Target, the transglycosylase SLT domain-containing protein of Buchnera aphidicola: MRTWSKIVQKISKKYNVDQRLIKSIICVESSGNQRAVSRSKAIGLMQVKPFGAGKEVYQFQGKIGQPSISDLYDPKINIDIGTAYIYVLQHQYLAGLHNKEILQYATIVSYVNGSSALLKTLSNDRNQAIKKLNKMKKIGFFNHIKKNIQHYKHGNI

Starting design, a 92-residue minibinder: MSSFRRFLLIIVDDDGEIAIFLSRDDDGRPRVFIQFPDDDFMVNAVKNDDGTATMKVFEDDDIFTIVFPSDNFLERVLRYARLYYRRYLARR

Computed backbone of the complex, before any changes:
Amino acid sequence: MRTWSKIVQKISKKYNVDQRLIKSIICVESSGNQRAVSRSKAIGLMQVKPFGAGKEVYQFQGKIGQPSISDLYDPKINIDIGTAYIYVLQHQYLAGLHNKEILQYATIVSYVNGSSALLKTLSNDRNQAIKKLNKMKKIGFFNHIKKNIQHYKHGNI
Amino acid sequence: MSSFRRFLLIIVDDDGEIAIFLSRDDDGRPRVFIQFPDDDFMVNAVKNDDGTATMKVFEDDDIFTIVFPSDNFLERVLRYARLYYRRYLARR
């Protein structure tokens, strides 16, 4: 039995973020390895960058600075910060997206590639991008991502 | 060169309603993530530089690893993911 699955349950309730979405991001980002470190200093289960999503979460929470590298190896802290960033994605960058299935997939894309990488495939204006997403069905969204994220990868990475 | 991770993410939905994400890990190795929408079952596979592929299978709270030859990487990942998904459903 995995020790961090209870941590996911608790943090899911804390941020009202679907447990399965948290697990999906753990799976895709670290394959469940709490010691994972990328060349770009993304750390732990949810591959949090101290200077990136970590700092952004601190700013959202009214904290100064950024999480330490040692903190991000701790599964509880890592999942808390990574899930707080999911909350930021869903309530700021993707705010107004009504379809819950599309929101789940858009969240994964935004977490992995950056929300700008997704939204700018639709419009330079965030609100217009969200309006376009709200007109899509799930299959249309998948086809849009397939066609447009490959085109975007060189410009955003 | 850049030390940032580079991603290629493709979502493929077929009549089975699965989500397939094609990307690269931070070292540039091809990666396939597959999410089965109605179940707590998912896989993440990486094509290694040594002619093998590593697939992690997430079943509920359990993770296990499968290693296989990396030729026909996407096809093999899809085949093994479906095989283990059927086994998971049979045990439920």

The site was mostly helical. The binder's strands lay across the target helix bearing Arg20, Lys23, Ser24, Cys27 and Val28 and reached target Tyr105 and Ile108. Its loops met target Val112, Phe142 and Gln150, as well as a target loop at Ser38 and Arg39. All structures and changes in binding described here were computed, not measured.

The first variant, Phe33→Met, was predicted to impair binding severely. On the binder's second strand, Phe33 had rested against target Ser24, Cys27 and Val28, and with methionine no reliable pose emerged. A flexible chain probably could not replace the broad ring, and the starting sequence remained the working design.

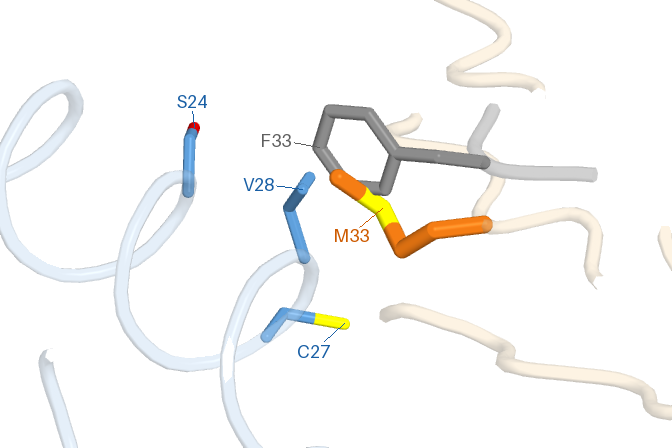
Phe33→Met beside target Ser24, Cys27 and Val28, with the old side chain gray, the new one orange and target residues blue. The close-ups each come from a single predicted structure, whose polar contacts are dashed; some don't hold up in repeat predictions, and the text doesn't count them.

Tyr85→Arg was expected to make little difference and was not kept. Neither side chain at this position in the binder's helix touched the target steadily, although binder Asp61 gained contact with target Ser5.

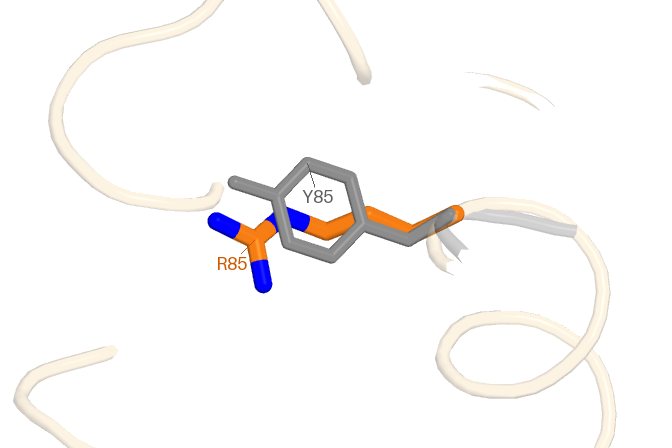
Tyr85→Arg, with no target residue near enough to draw.

Leu9→Pro was predicted to improve binding and entered the working design. In this binder loop, leucine had only grazed target Ile145, whereas proline packed against target Ile149. The pose shifted: binder Gly16 gained a backbone hydrogen bond to target Lys138, and binder Arg5 lost its salt bridge to target Glu29. Proline may have stiffened the loop in a shape suited to this nonpolar patch.

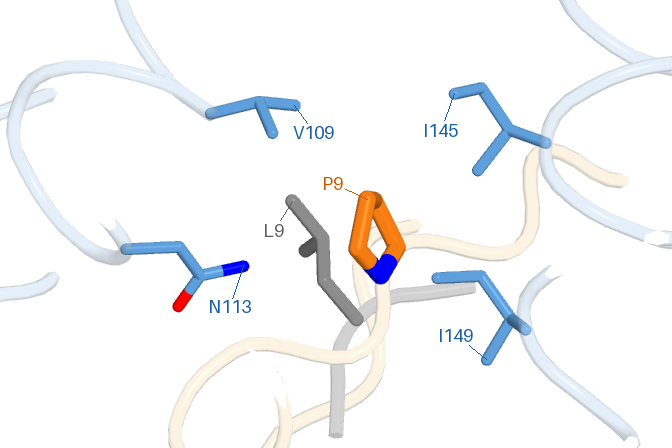
Leu9→Pro with target Val109, Asn113, Ile145 and Ile149.

Together, Asp26→His and Phe33→Gln were expected to hurt badly, and both were dropped. Binder Asp26 had hydrogen-bonded to the target loop at Ser38 and Arg39, while Phe33 had covered the target helix around Cys27. The variant could not be placed with confidence. Losing the ring may have sufficed, as the methionine result suggested, but the effects were not separated.

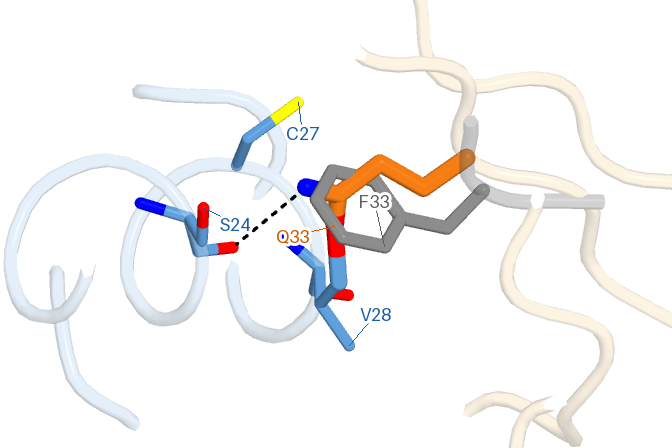
Phe33→Gln with target Ser24, Cys27 and Val28.

On the binder's first strand, Ala19→Asp was expected to help and was carried forward. Alanine had simply leaned on target Tyr105. Aspartate kept that contact, hydrogen-bonded to the same tyrosine, packed against target Phe142 and formed a salt bridge with target Lys138. The neighboring hydroxyl and positive charge probably made this a good place for a short acid.

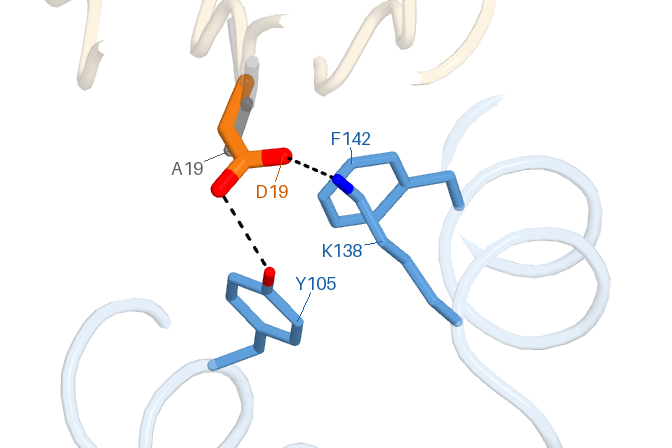
Ala19→Asp with target Tyr105, Lys138 and Phe142.

The paired loop mutations Pro37→Gly and Asp40→Glu were predicted to improve binding, and both joined the working design. Proline had hardly reached target Arg20, but glycine made a backbone hydrogen bond to it. Glutamate preserved aspartate's salt bridge to target Lys23, added a hydrogen bond to target Gln19 and lay along Arg20 and Lys23. As the pose shifted, binder Asp39 traded its salt bridge with target Arg20 for a backbone hydrogen bond. Added flexibility and longer reach may both have contributed, but neither mutation was tried alone.

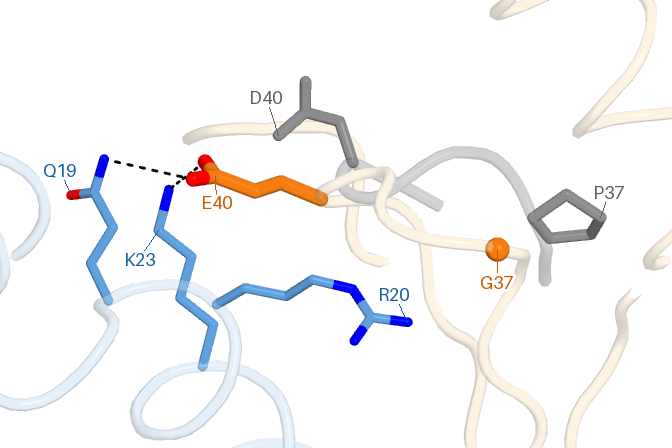
Pro37→Gly and Asp40→Glu with target Gln19, Arg20 and Lys23.

Ile10→Phe was expected to hurt and was set aside. Isoleucine in this loop had brushed target Phe142, and the larger ring merely skimmed Phe142 and Lys146. Hydrogen bonds from binder Phe7 to target Asn113 and from binder Glu40 to target Gln19 disappeared, so the bulk may have unsettled the interface for little return.

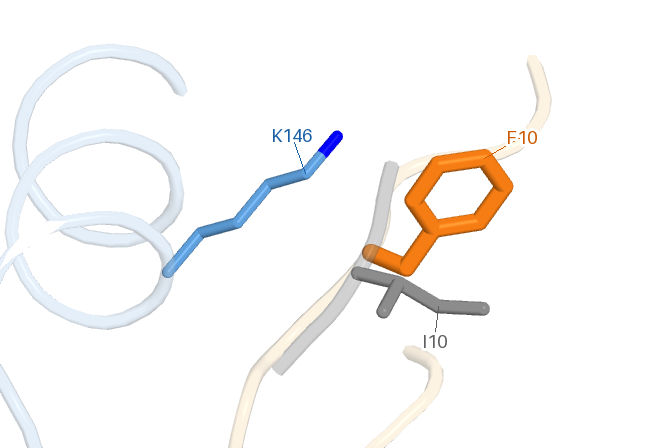
Ile10→Phe with target Lys146.

Combining Pro30→Thr and Gln35→Phe on the second strand left predicted binding about the same, and the pair was not adopted. Binder position 30 had no stable target contact either way. At position 35, a hydrogen bond to target Ser24 gave way to packing against target Ser24 and Tyr105, while binder Phe33 lost touch with Ser24. Gains and losses appeared to cancel.

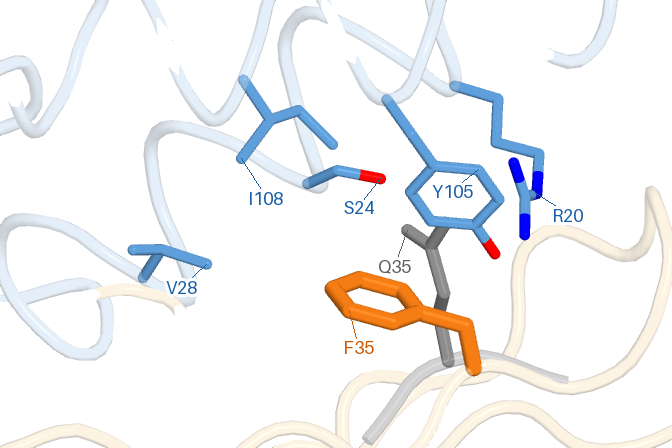
Gln35→Phe with target Arg20, Ser24, Val28, Tyr105 and Ile108.

No appreciable change in binding was predicted for Arg5→Asn, and arginine stayed. In the working design this loop residue only grazed target Val112, so little seemed to be lost when asparagine made no lasting contact.

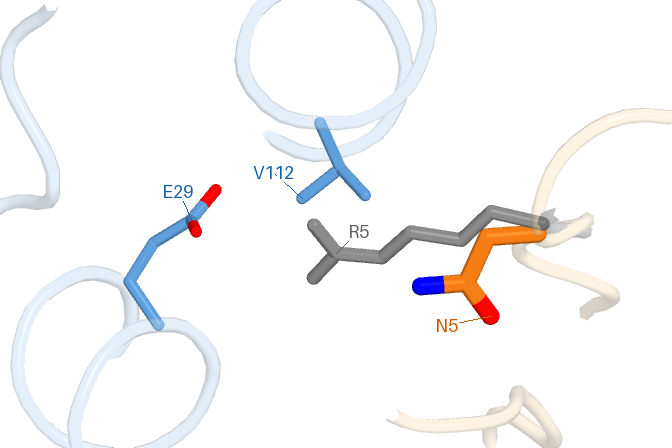
Arg5→Asn with target Glu29 and Val112.

Phe58→Tyr, on the fourth strand, was predicted to impair binding sharply and was discarded. Phenylalanine had nestled against target Ile26, Cys27 and Ser31, but tyrosine yielded no dependable pose. Since the two differ only by a hydroxyl, the spot probably lacked room or a polar partner for it.

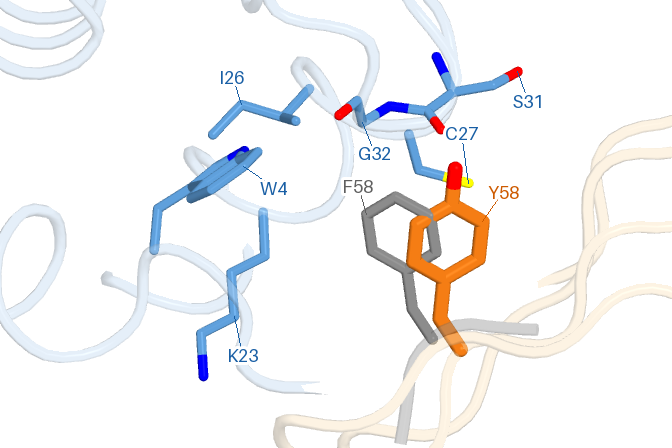
Phe58→Tyr with target Trp4, Lys23, Ile26, Cys27, Ser31 and Gly32.

Ile20→Tyr was expected to hurt greatly and was not retained. This first-strand isoleucine had made marginal contact with target Phe142, and tyrosine made none that persisted. Contacts with target Gln19, Arg39 and Asn113 were lost elsewhere. The residue's own contacts did not explain so large an effect, which may have arisen within the binder's fold.

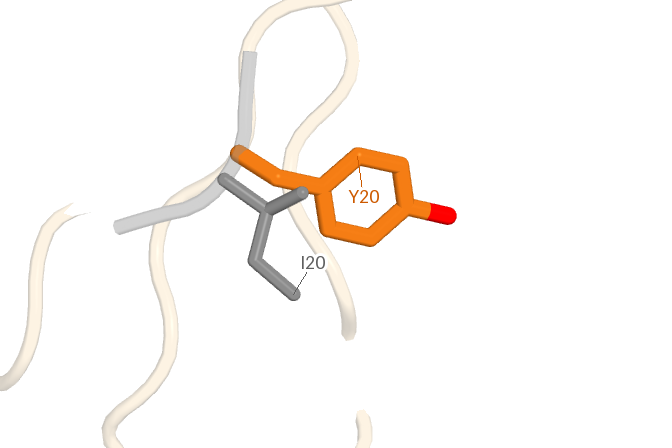
Ile20→Tyr, with no target residue close enough to show.

A variant carrying Phe21→Gln and Phe58→Val was predicted to impair binding severely and went no further. Binder Phe21 had lain against target Phe142, and binder Phe58 against target Ile26, Cys27 and Ser31. Without those rings, the binder's placement became uncertain. Lost nonpolar packing was a likely cause, though neither mutation could be singled out.

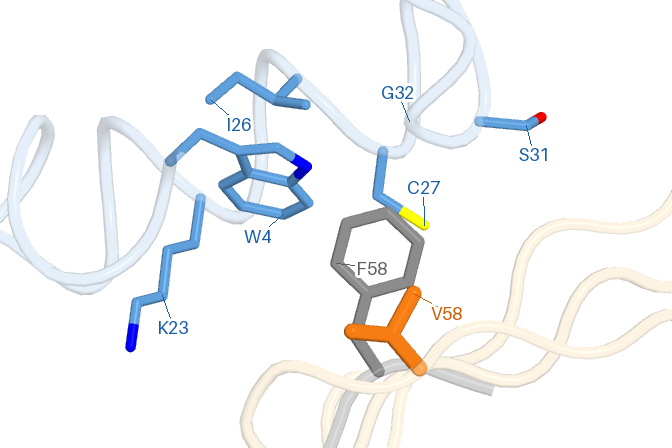
Phe58→Val with target Trp4, Lys23, Ile26, Cys27, Ser31 and Gly32.

Asp26→Gln was expected to hurt, so aspartate remained. It had held target Arg39 through hydrogen bonds involving the backbone. Glutamine still touched target Ser38 but gave up those bonds, instead hydrogen-bonding to target Glu29 and meeting Gln47. The short acid apparently fitted the target loop better.

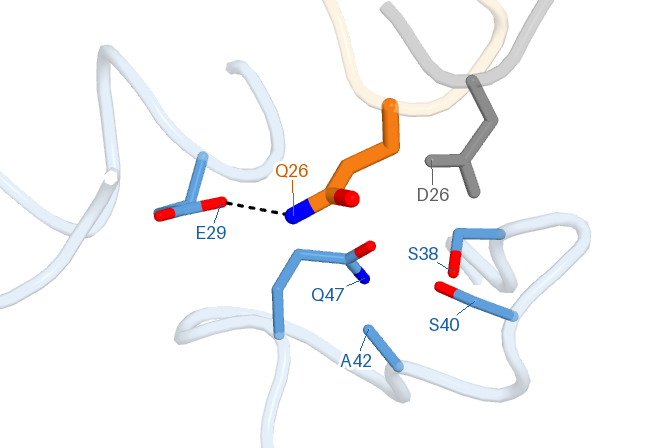
Asp26→Gln, with the old binder laid onto the new pose, beside target Glu29, Ser38, Ser40, Ala42 and Gln47.

On its own, Pro30→Thr was predicted to improve binding and became part of the working design. Neither residue engaged the target steadily, so direct contacts did not explain the gain, although binder Asp38 acquired a backbone hydrogen bond to target Arg20. Threonine generally suits a strand better than proline and may have steadied the sheet. The result also suggested that Gln35→Phe had offset this benefit earlier.

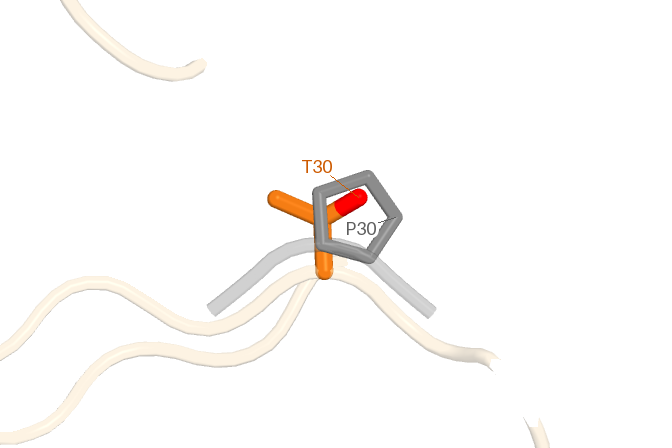
Pro30→Thr, with no target residue within drawing range.

Gln35→Asp was expected to hurt badly and was rejected. The hydrogen bond to target Ser24 was replaced by one to target Tyr105 and a salt bridge with target Arg20. However, binder Gly16 and Ile18 lost their backbone bonds to target Lys138, and binder Asp26 lost its bond to the backbone of target Arg39. The new pairings probably could not repay those losses and the cost of stripping water from a charge.

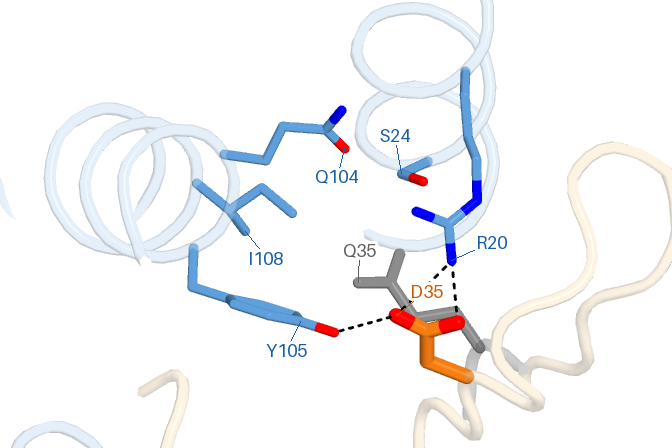
Gln35→Asp with target Arg20, Ser24, Gln104, Tyr105 and Ile108.

Pro9→Arg was predicted to impair binding greatly, and proline stayed. It had by then settled against target Phe142 and Ile145, whereas arginine found no steady partner. The pose moved, and binder Phe7 came away from target Val28, Ile108 and Val112. Like the comparison with leucine, this suggested that a compact, rigid residue positioned the whole loop.

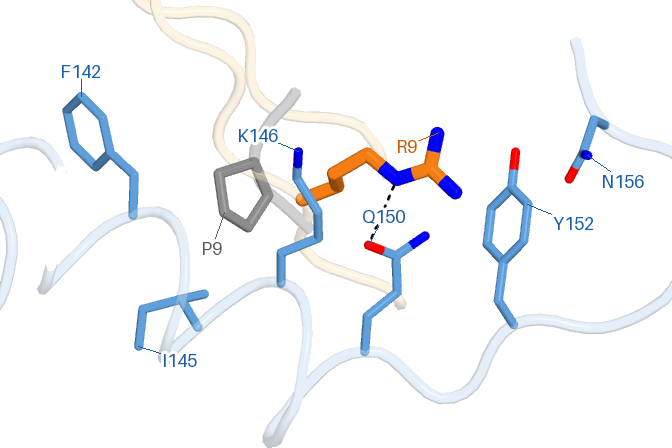
Pro9→Arg with target Phe142, Ile145, Lys146, Gln150, Tyr152 and Asn156.

The best design overall carried Leu9→Pro, Ala19→Asp, Pro30→Thr, Pro37→Gly and Asp40→Glu. It had a confidently modelled interface and was predicted to bind far better than the start.

Final design: MSSFRRFLPIIVDDDGEIDIFLSRDDDGRTRVFIQFGDDEFMVNAVKNDDGTATMKVFEDDDIFTIVFPSDNFLERVLRYARLYYRRYLARR

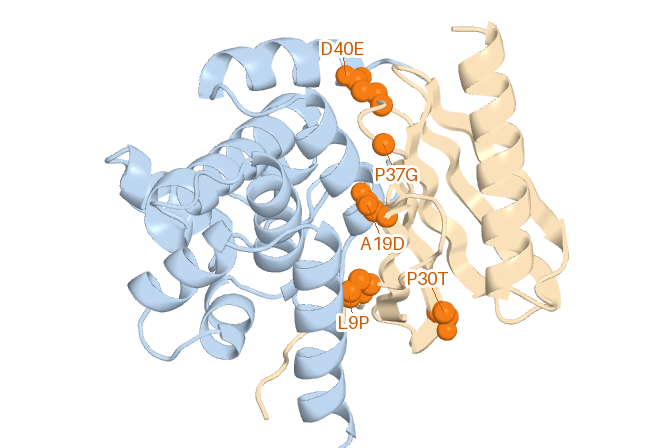
The whole final complex, with the target pale blue, the binder pale orange and side chains that differ from the start as orange spheres.

The predictions favored a binder with phenylalanines at positions 33 and 58 covering the target helix around Cys27, and proline at 9 against the nonpolar patch at target Phe142 and Ile145. Around these, they favored polar residues matched to their partners: binder Asp19 for target Tyr105 and Lys138, binder Asp26 for the target's Arg39 loop, and neutral binder Gln35 for target Ser24. Binder Gly37 and Glu40 were preferred as a pair near target Gln19, Arg20 and Lys23, as was Thr30 within the binder's sheet. The changes to avoid in the binder were replacing either central phenylalanine, even with tyrosine at 58, and placing arginine at 9, aspartate at 35, glutamine at 26 or bulky aromatics at 10 and 20.